Side chains at the interface between a minibinder and a tail tube protein

A leucine stood out at this site on the tail tube protein: it sat on a strand, while the rest of the site was built from helices and loops. Around it lay alanines, glycines and several acidic residues, and facing them was a helical minibinder of 82 residues. Every structure and every verdict on binding here came from a prediction, and none was measured.

The target sequence: MALAGLENTTGTKIYVALGEPATYTAAALATLGGFEQVIGVVTFGEWGDQETDVSEPLLAEGRVIHTTGTADGGTVAISIQTRDTDAGSDIIKAAGGTNEAVTIMKVYASGDGEVATGVFMSARFRDASGNSVRGYSTSAMLNTGVTELSAADVTTALA

The starting binder: HHHRSREERERRRQERRNRRELLRLRRRLRRILRNPATTPEDREIARLLLRQVSFALRNKLYNSISVAKLRKVVDLLEAAAQ

A model of the two together, with the target as the first chain:
Amino acid sequence: MALAGLENTTGTKIYVALGEPATYTAAALATLGGFEQVIGVVTFGEWGDQETDVSEPLLAEGRVIHTTGTADGGTVAISIQTRDTDAGSDIIKAAGGTNEAVTIMKVYASGDGEVATGVFMSARFRDASGNSVRGYSTSAMLNTGVTELSAADVTTALA
Amino acid sequence: HHHRSREERERRRQERRNRRELLRLRRRLRRILRNPATTPEDREIARLLLRQVSFALRNKLYNSISVAKLRKVVDLLEAAAQ
């Protein structure tokens, strides 16, 4: 028997487009010339701004006061199983190790998504041996925060 | 080589077509950037697309980027600058 509710975790899709949009609206994203799907993504790391913790002890009060510092988009680890040639992987491999901006869109099974722009590390390739599956790993170092997109916005941006 | 399939020949033909289109798009984008009627907003879009097209040409991403979508956006930019 199939449990339909468990299928939501397998419906996530990753798209990449060369360049950075002027804004993160659906209309501006549509001007990037095209998002291409990355086929075979196994893992896509956590993403979003992380602020440095700026703390100052108030020892007389027995408390440490925390404030947020500069926001940093962070690094997203991505692992892919090798497929036949796909356009998204071609973009990642060509952009890896360069300073070319790449916009990354994560689209959930529900159709809504998230988008950010960064640069990719060079792809590191895995051989198929033992329990390993042939593929590659990379990281995206984000230069922007993550913007949430409605399903309608995703449809417009991907059109 | 002497074992190229029909699919490989068609793929190479498509690459040649897309390369020609990307070269044409690069020239059109350069014209948009030089056109004084282009708004600052559209100029920024044109700069981003020009970087994208140039990157694709440099890295031979002829079948890996949507040339049709790029052409559509460039068409809109040219129409807006009239």

That leucine was the target's Leu18, and the binder's second helix met it with Gln52 and Phe55. From the same helix, Arg51 and Arg58 formed salt bridges with target Glu100. The binder loop that followed ran past target Ala87, Asp90, Ala94 and Glu36, and the third helix rested on target Gly33. Each design was made from the best one so far, the parent, and compared with it.

1. The first design combined L48I and K69E. In the parent, Leu48 on the second helix lay against target Glu20 and Pro21, while Lys69 on the third touched target Gly33 and hydrogen-bonded to the backbone of Ala159. The pair was predicted to impair binding severely. No reliable bound arrangement emerged, so there were no new contacts to examine. Glutamate could not have donated the lysine's hydrogen bond, and its charge may have been unwelcome at an acidic site, but this design did not separate the two replacements.

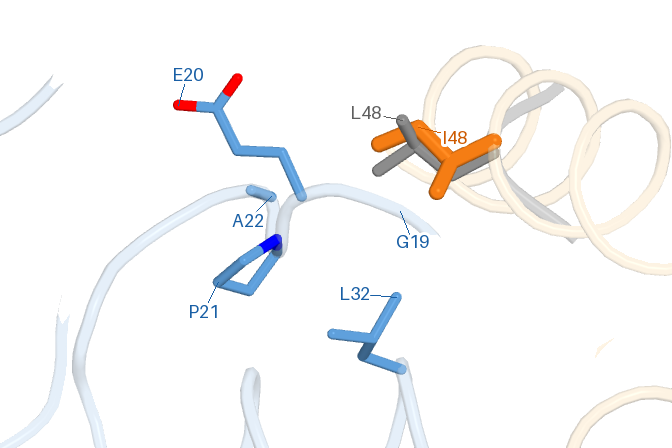
The L48I replacement near target Glu20, Pro21 and Leu32, with the old side chain in gray, the new one in orange and target residues in blue. The close-ups each come from a single predicted structure, whose polar contacts are dashed; only those that persist from model to model count as bonds in the text.

2. L70N put a small amide on the third helix, where the leucine had rested on target Gly33. The replacement was predicted to be harmless but no help, and the parent stayed. Asn70 found no lasting partner, and elsewhere binder Leu48 lost touch with target Glu20, as did binder Leu61 with target Ala94. The leucine's packing at position 70 apparently contributed little that the binder could not do without.

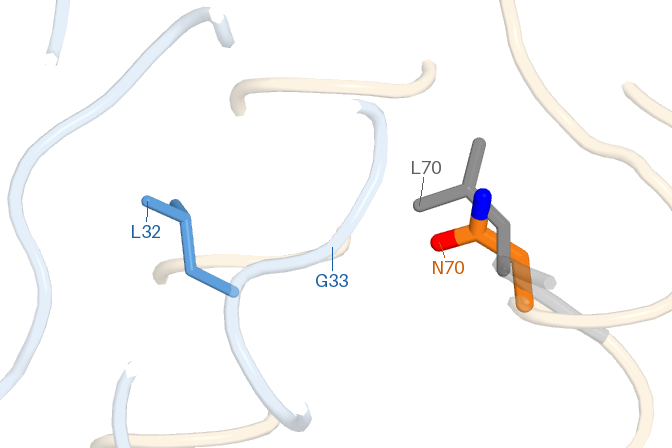
The L70N replacement beside target Leu32 and Gly33.

3. R58Q and K69F each removed a positive charge. Binder Arg58 had paired with target Glu100, and Lys69 had reached target Gly33 and the backbone of Ala159. Together the replacements were predicted to be very harmful, and the binder could not be placed with confidence. Glutamine cannot form a salt bridge and a phenyl ring cannot donate a conventional hydrogen bond, so either loss might have been responsible. Lys69 had now changed in two poor designs, though never alone.

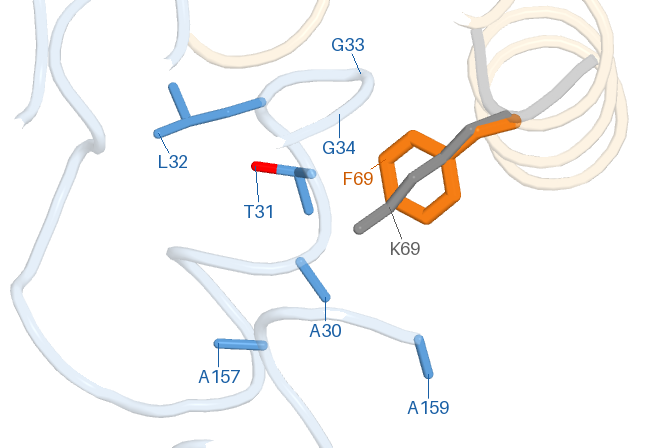
The K69F replacement, laid onto the earlier design's pose, near target Thr31, Gly33 and Ala159.

4. F55V changed a single residue of the second helix, whose ring had sat among target Leu18, Ala94, Ala95 and Glu100. It was predicted to impair binding greatly, and it gave no trustworthy model of the complex. Alanines are so small that they leave room for a broad side chain to lie across a helix. Valine, although hydrophobic, was probably too short to cover that surface and reach the leucine as well.

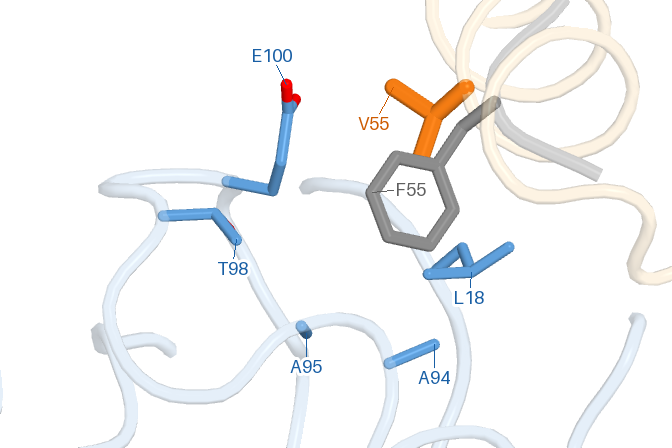
The F55V replacement among target Leu18, Ala94, Ala95 and Glu100.

5. S64F fell in the loop between the second and third helices, where the serine had touched target Ala87 and Asp90 and hydrogen-bonded to the aspartate. This replacement was predicted to be harmful. The binder's position became uncertain, leaving only chemistry as a guide: a hydroxyl suits a neighbouring carboxylate, and phenylalanine took that partner away while adding bulk that may not have fitted.

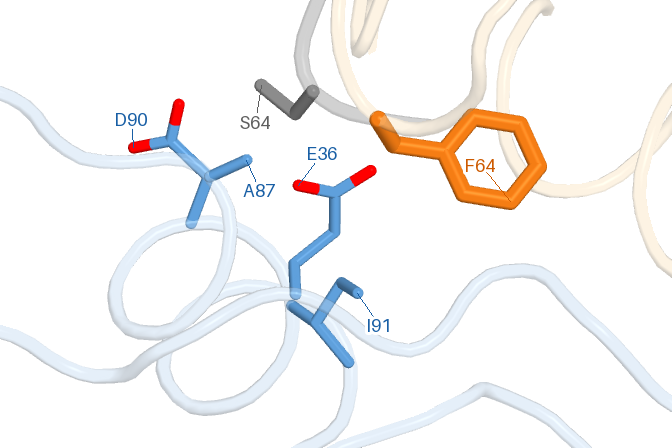
The S64F replacement near target Glu36, Ala87, Asp90 and Ile91.

6. L48K came with F55L, replacing the leucine beside target Glu20 and Pro21 and the ring over target Leu18, Ala94, Ala95 and Glu100. The combination was predicted to do great harm to binding, and no dependable interface remained. Whether Lys48 could pair with Glu20 therefore went unanswered. The result fitted the idea that a smaller aliphatic group could not stand in for Phe55, although the lysine may have shared the blame.

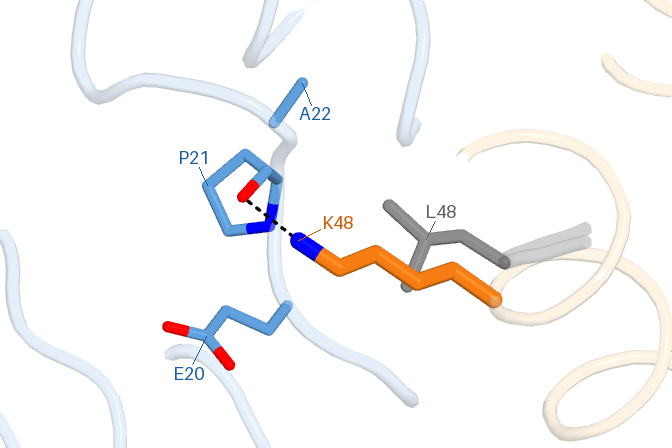
The L48K replacement beside target Glu20, Pro21 and Ala22.

7. L48I returned, now with S54T. Both lay on the second helix, where Leu48 had contacted target Glu20 and Pro21 and Ser54 had no regular partner on the target. This design was predicted to improve binding, and it became the parent, carrying both replacements forward. Ile48 touched only Pro21, and Thr54 stayed out of steady contact, so the contacts did not explain the gain or assign it to either change. Since isoleucine was tolerated here, K69E became the likelier cause of the first design's result.

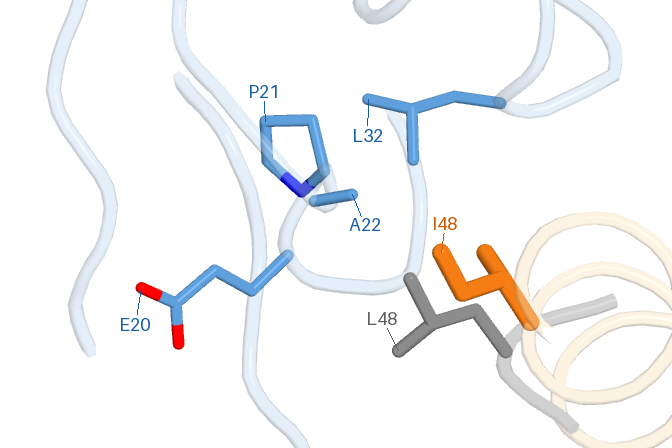
The L48I replacement with target Glu20, Pro21, Ala22 and Leu32.

8. S64M and L70F enlarged two side chains: the serine that had touched target Ala87 and bonded to Asp90, and the leucine on target Gly33. They were predicted to impair binding. Met64 merely grazed target Glu36, Ala87 and Ile91, while Phe70 kept the contact with Gly33. The backbone of binder Ile65 gained a hydrogen bond to Glu36, and binder Leu49 lost its contact with target Leu32. As with S64F, the missing bond to Asp90 was a plausible cause, though a cost from Phe70 could not be excluded.

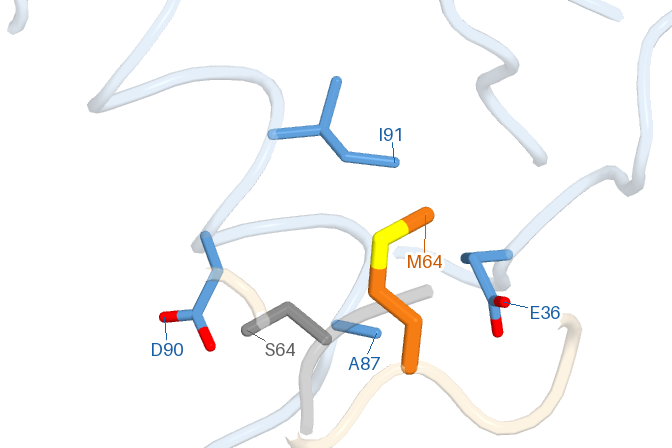
The S64M replacement near target Glu36, Ala87, Asp90 and Ile91.

9. F55M and L70R exchanged the ring on the target's Leu18 patch for a flexible thioether, and the leucine against target Gly33 for a long, charged side chain. The design was predicted to be severely harmful, with no convincing placement of the binder. Arginine's part was unknown. Still, valine, leucine and methionine at position 55 had all accompanied large predicted losses, suggesting that the patch needed the ring's shape as well as its hydrophobicity.

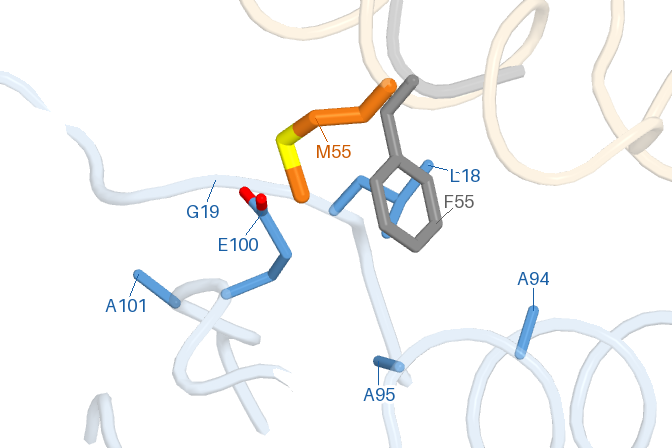
The F55M replacement among target Leu18, Ala94, Ala95 and Glu100.

10. I48M was joined by L61W. Binder Ile48 had leaned on target Pro21, and Leu61, in the loop, on target Asp90 and Ala94. These replacements were predicted to impair binding sharply, and the complex was too uncertain to read. Tryptophan may have been too large to lie against the target helix, or methionine may have suited position 48 poorly.

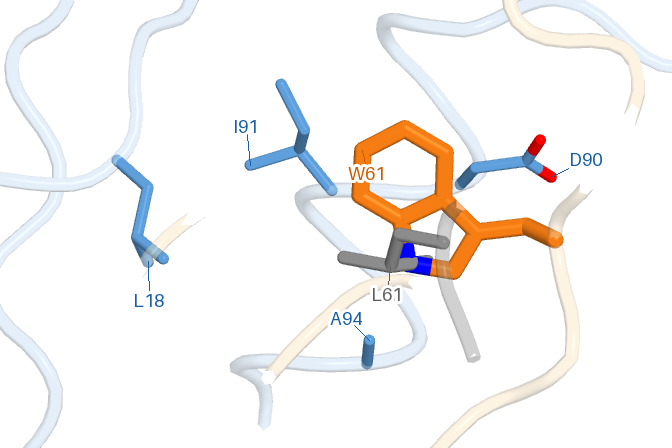
The L61W replacement near target Leu18, Asp90, Ile91 and Ala94.

11. L70K, on its own, put an amine at the third-helix position where leucine had contacted target Gly33. In this parent it was predicted to be harmful. Lys70 only brushed target Gly34. Binder Ile48 picked up target Leu32, but Leu49 lost it, and binder Leu61 and Lys69 came away from target Ala94 and Gly33, respectively. The lysine seemed to have loosened the surrounding packing without finding a firm partner of its own.

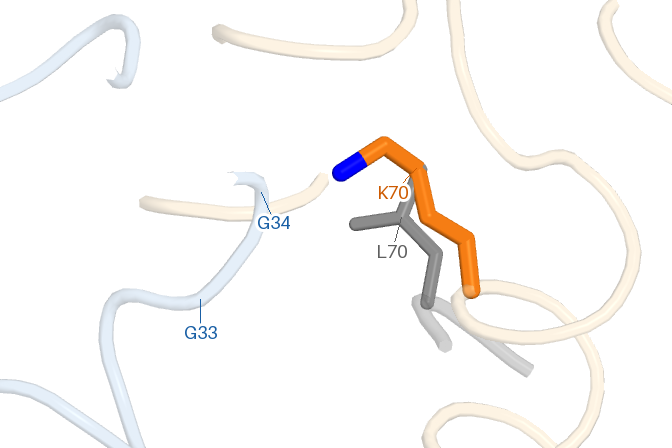
The L70K replacement beside target Gly33 and Gly34.

12. V73I added one carbon farther along the third helix, where the valine had only just reached target Ala30. It was predicted to be helpful, and this design became the parent. Ile73 settled against target Thr31, although binder Leu49 lost its contact with target Leu32. The extra length probably turned a glancing touch into useful packing, and with no other replacement present, the predicted gain belonged to this one.

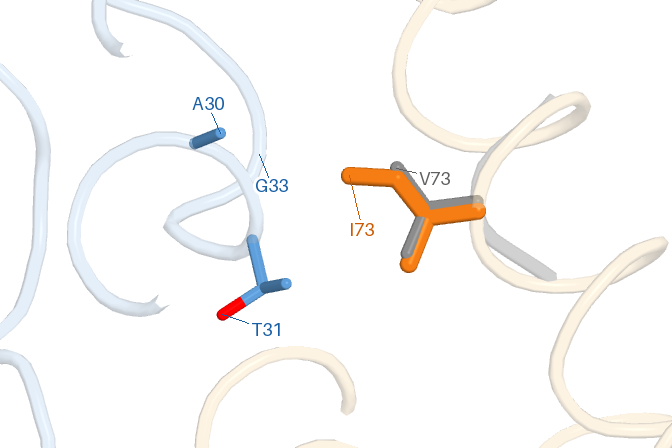
The V73I replacement near target Ala30, Thr31 and Gly33.

13. L23R added a charge to the first helix, at a leucine that had made no consistent contact with the target. It was predicted to leave binding essentially unchanged and was not kept. Arg23 found no partner either, presumably because this position lay too far from the interface.

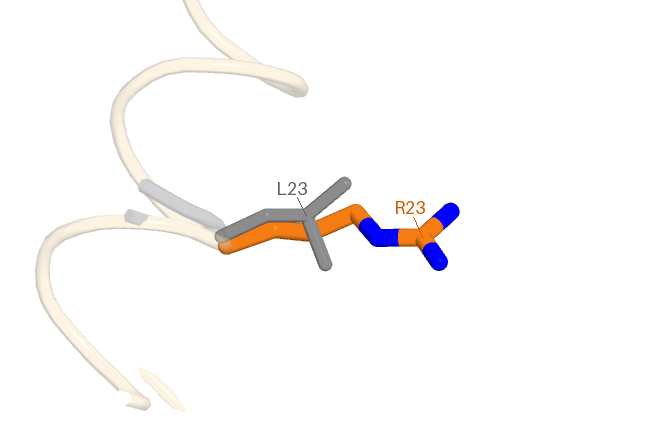
The L23R replacement, with no target residue close enough to be drawn.

14. I48Y and Q52I altered neighbouring turns of the second helix. Ile48 had touched target Pro21, while Gln52 had lain against target Leu18 and hydrogen-bonded to the backbone of Leu32. Binding was predicted to be greatly impaired, and no credible bound structure resulted. An isoleucine side chain could not satisfy that backbone group, and tyrosine may have crowded the proline. Either could have accounted for the loss.

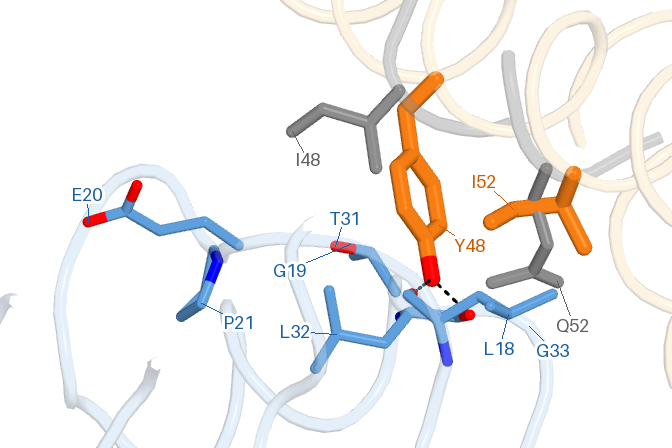
The I48Y and Q52I replacements near target Leu18, Glu20, Pro21 and Leu32.

15. R4H was paired with L70K. Arg4, near the binder's amino terminus, had no stable contact with the target, and Leu70 still rested on target Gly33. The pair was predicted to improve binding greatly, and both replacements were kept. His4 did not engage the target, but Lys70 lay against Gly33 and hydrogen-bonded to the backbones of target Leu32 and Gly33. Binder Lys69 traded its bonds to the backbones of target Ala30 and Ala159 for one to that of Leu158, and binder Ile48 left target Pro21. An amine meeting exposed carbonyls offered a likely reason for the gain, yet L70K alone had been predicted to do harm in design 11. Ile73, acquired since then, may have seated the helix differently, or His4 may have acted indirectly. No design distinguished these possibilities.

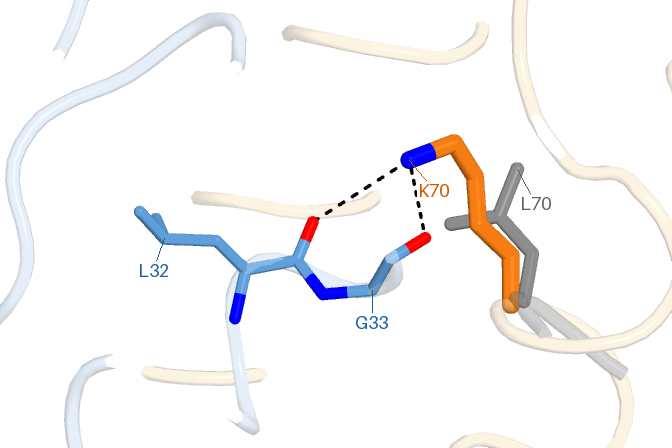
The L70K replacement beside target Leu32 and Gly33.

Design 15 was the best overall. It carried R4H, L48I, S54T, L70K and V73I, and was predicted to bind far better than the starting binder, with a confidently modelled interface.

Its sequence: HHHHSREERERRRQERRNRRELLRLRRRLRRILRNPATTPEDREIARILLRQVTFALRNKLYNSISVAKKRKIVDLLEAAAQ

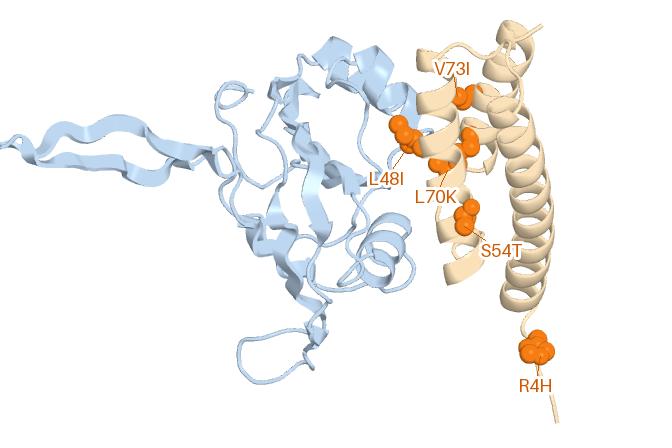
The whole final complex, with the target in pale blue, the binder in pale orange and the side chains that differ from the start as orange spheres.

So what did this target want from a binder? At the centre, the predictions favored phenylalanine at binder position 55, spanning target Leu18, Ala94 and Ala95, with Gln52 bonding to the target backbone and Arg51 pairing with target Glu100. The salt bridge from binder Arg58 was absent in the end, so it appeared dispensable. In the loop, they favored a small hydrogen-bond donor, Ser64, beside target Asp90, and a moderately sized hydrophobic residue at 61. On the third helix, they favored Ile73 against target Thr31 and lysines at 69 and 70 to reach backbone carbonyls, though Lys70 was favored only in the company of Ile73 and His4.

The predictions argued most directly against shrinking Phe55 or putting hydrophobic bulk in place of Ser64. Less certainly, because those replacements came in pairs, they argued against losing Gln52 or Lys69 and against tryptophan at 61. Position 48 accepted isoleucine, but no replacement there was tested alone. Overall, they favored a binder that covered the small hydrophobic patch with a ring and offered hydrogen-bond donors to the acidic side chains and exposed backbone around it.